Editing a nanobody against a bacterial cupin

The target is a bacterial cupin type-2 domain-containing protein: MLTKVNVVNEVNALGQLFVYKKIARLNEHVLSVVQVENRTLDFHVHDLSDELFYVIEGSFELETKEGLTKVNQGEFIIVPRNTPHRPVVGKLTKFLMIELEGTLNKENSGDLYED

The starting nanobody, numbered sequentially along its chain: QVQLVESGGGLVQPGGSLRLSCVDSRSIFRRYTNNWYRQAPGKERELVAALLTTGGTYYADSVKGRFTISRDNAKNTVYLQMRDLKPEDTAVYYCNLQGGKPFGPTPWGQGTQVTVSS

All structures and outcomes here are computed predictions, not measurements.

What does T53I/G100T do to the starting nanobody? In CDR2, Thr53 hydrogen-bonds to target Asp47 and rests against Leu48; in CDR3, Gly100 shares a backbone hydrogen bond with target Thr103. The pair is predicted to stabilize the complex and becomes the template, the best design so far, on which further edits are made. Ile53 holds Asp47 through its backbone, while Thr100 only grazes the target. These contacts do not explain the gain.

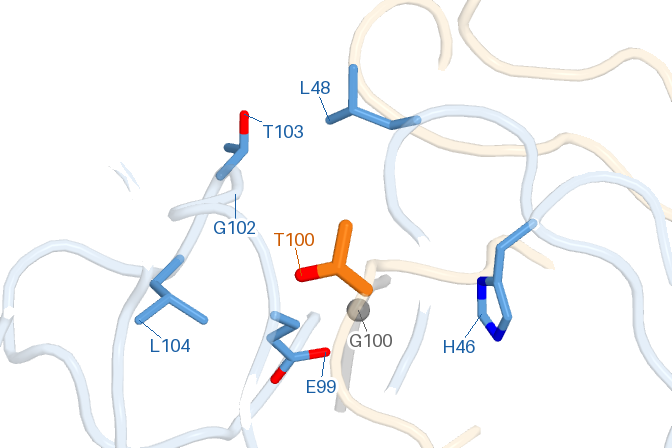
G100T, with the old side chain gray, the new one orange and target residues, including Leu48, Glu99 and Gly102, blue. The close-ups each come from a single predicted structure, whose polar contacts are dashed; the description keeps to bonds found in a majority of the models.

How does T54S/P102V compare? Thr54 in CDR2 hydrogen-bonds to and packs against target Asp47, and Pro102 in CDR3 lies against target Glu51, Phe53 and Met97. Predicted binding is unchanged, so the template stays. Ser54 keeps the hydrogen bonds, while Val102 meets target His44, Phe53 and Pro87 and bonds to Tyr20 through its backbone. Similar side chains seem to trade comparable contacts.

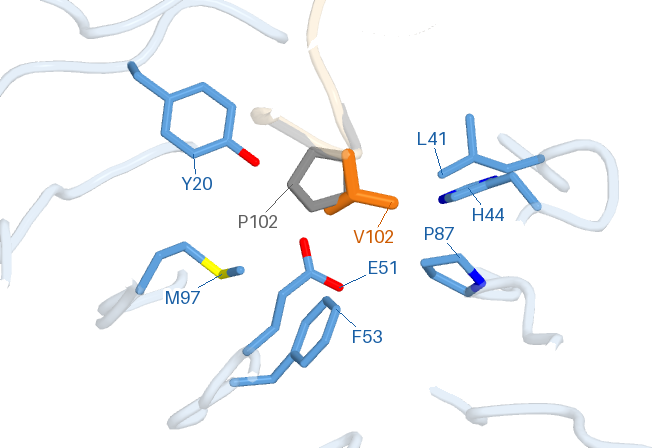
P102V with target Tyr20, His44, Phe53 and Pro87.

What happens with F103Y/G104T in CDR3? Phe103 sits in a hydrophobic target pocket formed by Tyr20, Val36, Leu41, Phe53, Pro87, Val89 and Phe95, while Gly104 skims target Tyr20 and Gly110. Computed binding goes down, and the pair is dropped. Tyr103 occupies much the same pocket, and Thr104 makes little contact. Burying a hydroxyl among nonpolar groups may be costly, though the edits are not separated.

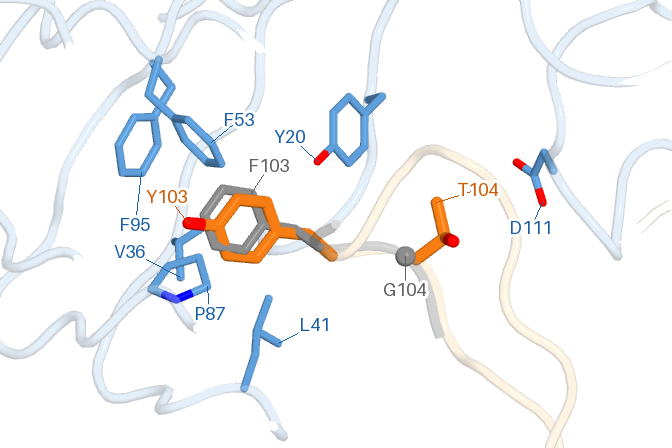
F103Y/G104T with target Tyr20, Val36, Leu41 and Phe95.

And T54R/P102L? The template's Thr54 still bonds to target Asp47, and its Pro102 touches target Glu51, Phe53 and Met97. Predicted binding holds level, and neither edit is kept. Arg54 packs against target Asp47 and Leu48 but loses the side-chain hydrogen bond and nears the like-charged target Arg81. Leu102 reaches target Leu41, His44, Phe53 and Pro87, so gains and costs may cancel.

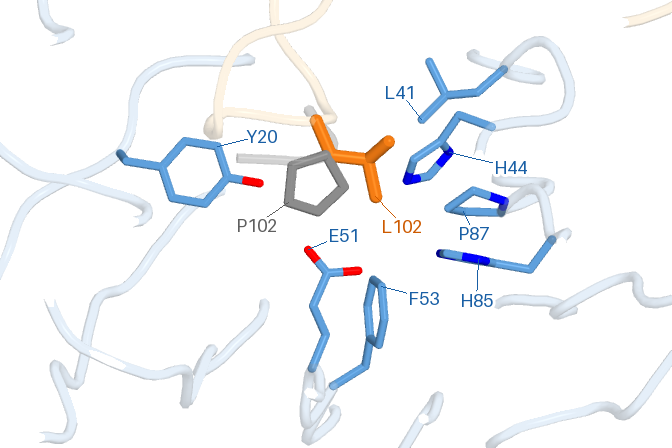
P102L with target Leu41, His44, Phe53 and Pro87.

What does R31N/G104Q do? Arg31 in CDR1 forms a salt bridge with target Asp115, and Gly104 has only glancing contacts. Computed binding stays about the same, as does the template. Asn31 settles against target Leu104, and Gln104 hardly engages, suggesting that the salt bridge is dispensable.

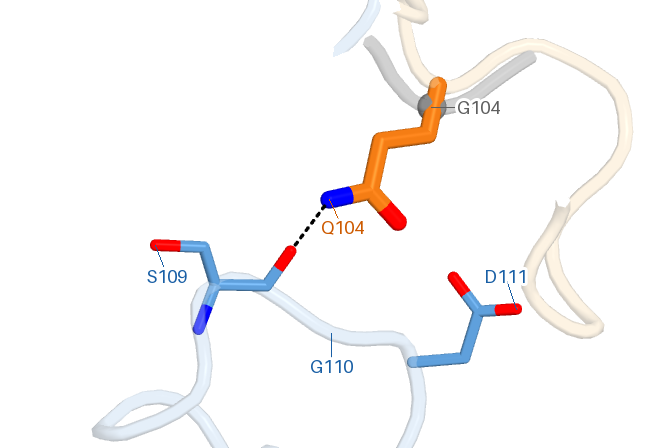
G104Q with target Ser109, Gly110 and Asp111.

How does I53T/K101G fare? Ile53 bonds to target Asp47 through its backbone, and Lys101 in CDR3 lies along target Tyr20, Leu104 and Gly110. This design is predicted to bind more weakly and is set aside. Thr53 regains a side-chain bond to Asp47, but Gly101 gives up the lysine's packing. That loss, or a floppier loop, could be responsible, although the edit at 53 may contribute.

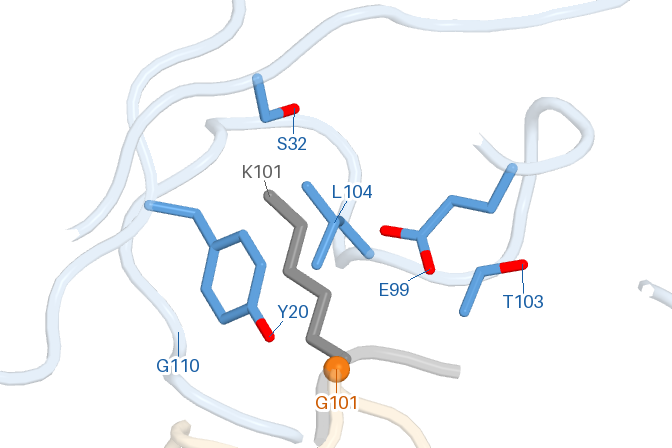
K101G with target Tyr20, Leu104 and Gly110.

What comes of Y32T/G104A? Tyr32 in CDR1 packs against target Leu112 and hydrogen-bonds to its backbone, while Gly104 scarcely meets the target. Predicted binding is improved, making this the template. Thr32 rests on target Leu104, and Ala104 brushes target Phe18, Tyr20 and Arg39. Binder Arg31 gains a backbone bond to target Thr103, and binder Thr100 now packs against target Gly102. The smaller residue at 32 may let these loops settle closer, or alanine may steady CDR3.

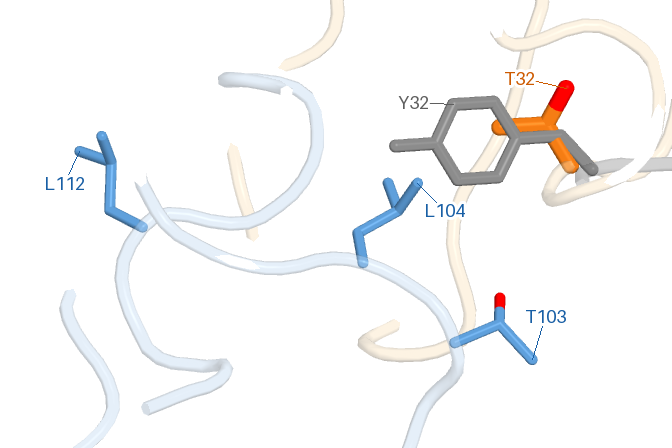
Y32T with target Thr103, Leu104 and Leu112.

What about T106I alone? Thr106 in CDR3 just grazes target Arg39. Predicted binding is unchanged, and threonine stays. Ile106 finds no lasting contact, so its hydrophobic surface probably has nothing to bury against.

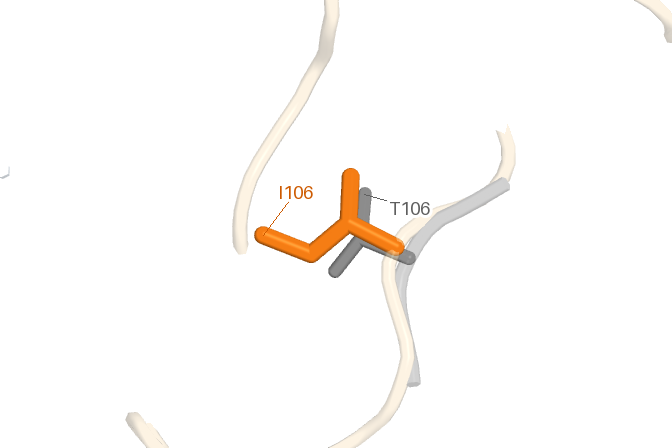
T106I, with no target residue close enough to draw.

What does P102D change? The binder's Pro102 rests against target Glu51 and Phe53. The edit is predicted to stabilize the complex and joins the template. Asp102 hydrogen-bonds to target His44 and His85, and to Tyr20 through its backbone, despite lying near the negative Glu51. Valine and leucine made that backbone bond too, in pairs that brought no gain, so the carboxylate's bonds to the histidines are the likelier explanation.

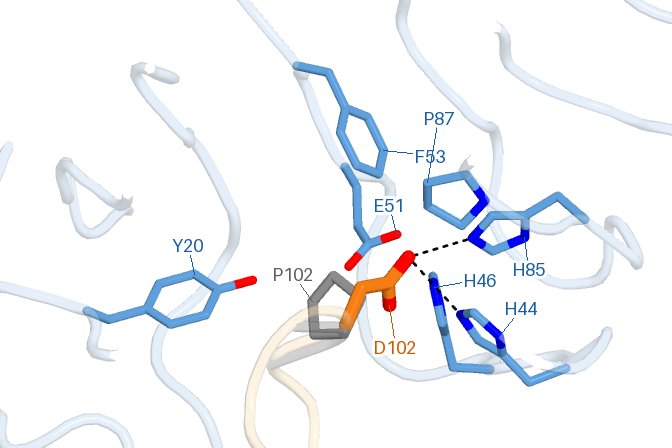
P102D with target Tyr20, His44, Glu51 and His85.

How does A104Y compare? The binder's Ala104 lightly touches target Phe18, Tyr20 and Gly110. Computed binding is about level, and alanine is retained. Tyr104 lies against target Ser109, Gly110 and Asp111, hydrogen-bonding to the last, while binder Thr100 loses its packing on target Gly102. The added contacts may be too peripheral to count for much.

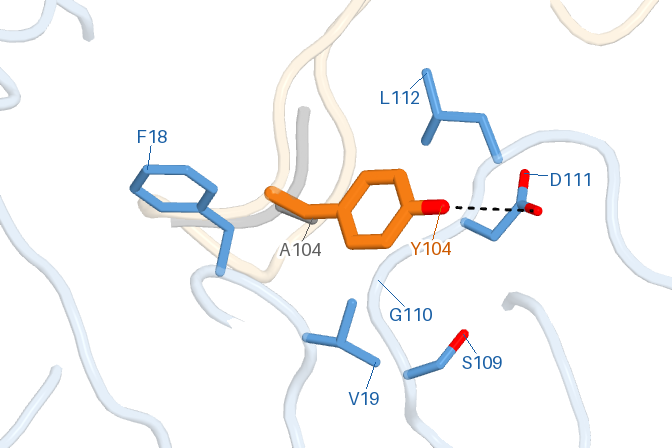
A104Y with target Ser109, Gly110 and Asp111.

What follows from R31Y/F103L? Arg31 touches target Thr103 and Leu104, with a backbone bond to the former, and binder Phe103 fills its pocket, which now includes target Val34. Predicted binding is reduced, so the template stands. Tyr31 keeps only the Leu104 contact. Leu103 reaches target Met97 but loses Leu41 and Val89. A poorer pocket fit is plausible, as is a cost from the lost bond at 31.

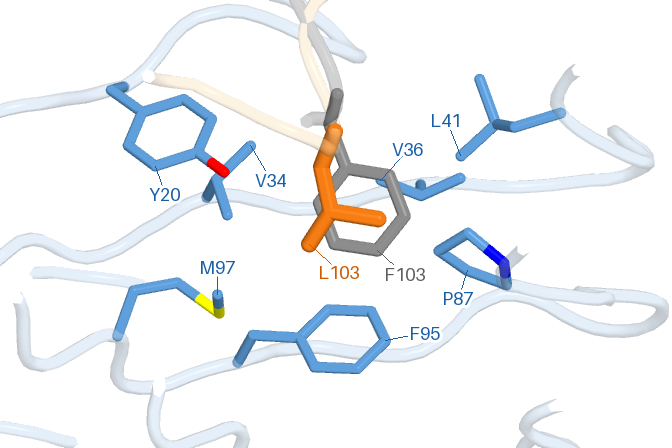
F103L with target Val34, Val36, Leu41 and Met97.

What is the effect of L52F/K101G? Leu52 in CDR2 packs against target Val45 and Asp47, and Lys101 against target Tyr20. The pair is predicted to destabilize the complex and is discarded. Phe52 adds target His46, but binder Ile53 and Thr54 lose their backbone bonds to Asp47, perhaps because the ring displaces CDR2. Gly101 again makes little contact and may share responsibility.

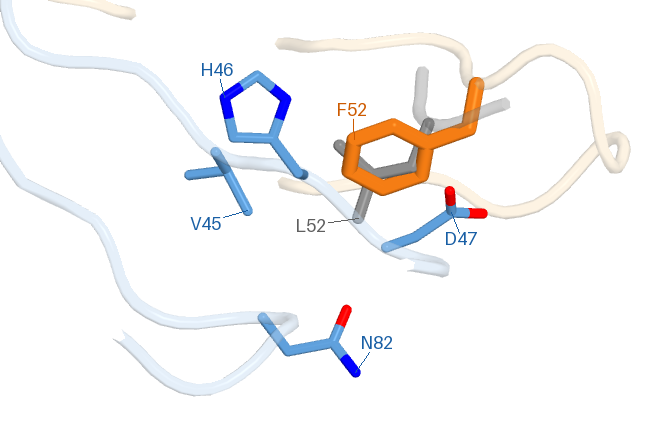
L52F with target Val45, His46 and Asp47.

And T33Y/K101N? Thr33 in CDR1 brushes target Val45, while Lys101 leans on target Tyr20. Predicted binding is unchanged, leaving the template in place. Tyr33 packs against target His46 and hydrogen-bonds to the backbone of Asp47 and Leu48. Asn101 preserves the Tyr20 contact, hinting that packing matters more than charge there.

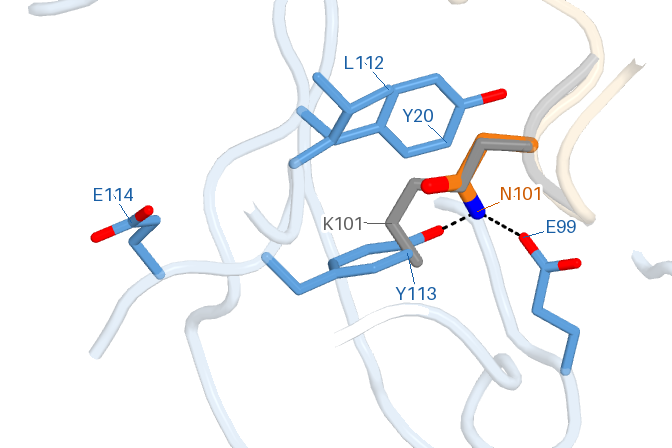
K101N with target Tyr20, Glu99 and Glu114.

What happens with G56A/F103S? Gly56 in CDR2 skims target Asp47, and Phe103 occupies the target's pocket. Computed binding goes down sharply, and neither edit is kept. Ala56 makes the same faint contact, whereas Ser103 retains only target Tyr20 and adds a backbone bond to Arg39. Emptying the pocket is the most likely cause.

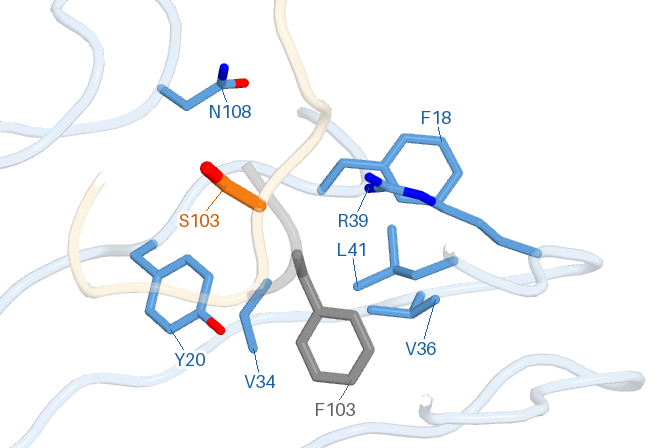
F103S with target Tyr20, Val34, Val36 and Arg39.

How does F103I/P105L fare? Phe103 is in the pocket, and Pro105, also in CDR3, rests on target Phe18. The design is predicted to bind more weakly and is dropped. Leu105 still meets Phe18, and Ile103 reaches it too but misses target Leu41, Pro87 and Val89. A branched chain probably fills the pocket less well than a ring, though losing the proline may also loosen the loop.

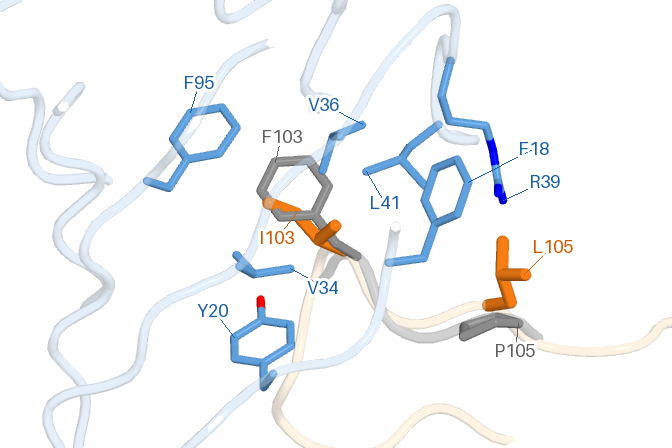
F103I/P105L with target Phe18, Tyr20, Val36 and Leu41.

What does T33L do alone? The binder's Thr33 has only a faint contact with target Val45. Predicted binding is reduced, so threonine remains. Leu33 packs against target His46, but binder Arg31 loses its bond to target Thr103, and binder Thr100 its packing on target Gly102. Bulk alone is an unlikely cause, since tyrosine was tolerated alongside K101N; leucine may shift the loops without tyrosine's compensating hydrogen bonds.

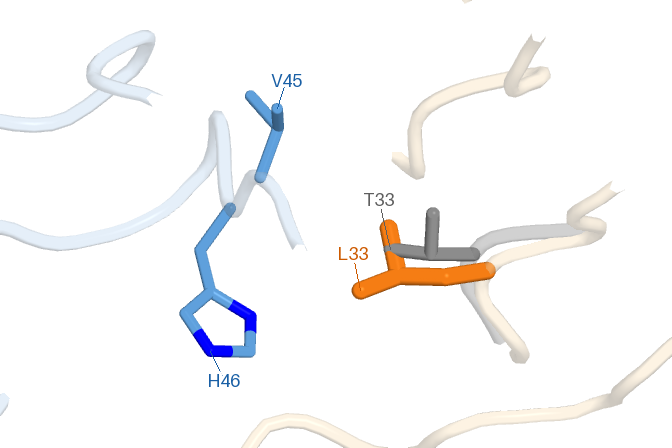
T33L with target Val45 and His46.

The best design carries Y32T/T53I/G100T/P102D/G104A and is predicted to bind far more tightly than the starting nanobody, with a confidently modelled interface: QVQLVESGGGLVQPGGSLRLSCVDSRSIFRRTTNNWYRQAPGKERELVAALLITGGTYYADSVKGRFTISRDNAKNTVYLQMRDLKPEDTAVYYCNLQGTKDFAPTPWGQGTQVTVSS

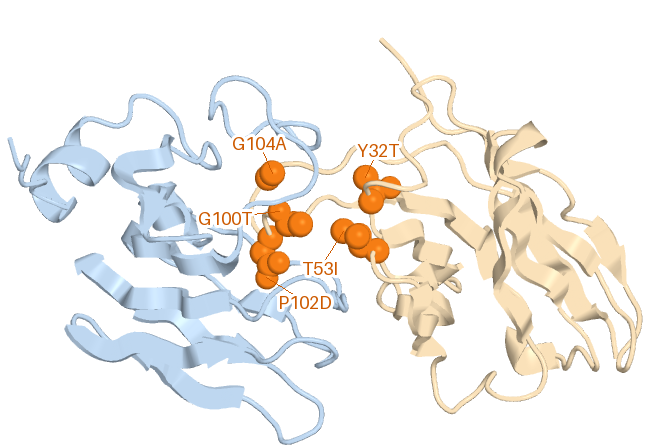
The final complex, with the target pale blue, the binder pale orange and side chains that differ from the start as orange spheres.

What does this target want from a binder? The predictions favor phenylalanine at binder position 103 to fill the hydrophobic pocket, with aspartate at 102 to bond to target His44 and His85. They also favor a side chain at 101 that packs against target Tyr20, and a CDR2 with Leu52 whose backbone at 53 and 54 holds target Asp47. Binder Thr32, Ile53, Thr100 and Ala104 belong to favorable pairs, without individual credit.

The framework contributes contacts that no trial tests: binder Tyr37, Leu47 and Trp108 meet the target's Asp42 to His44 stretch, while binder Glu44 and Arg45 form salt bridges with target Arg86 and Asp42, respectively.

Extra bulk at binder positions 104 and 106 brings no predicted gain. The models argue against leucine at 33 and, from paired edits, against glycine at 101, phenylalanine at 52 and every replacement tried for Phe103, above all the small, polar serine.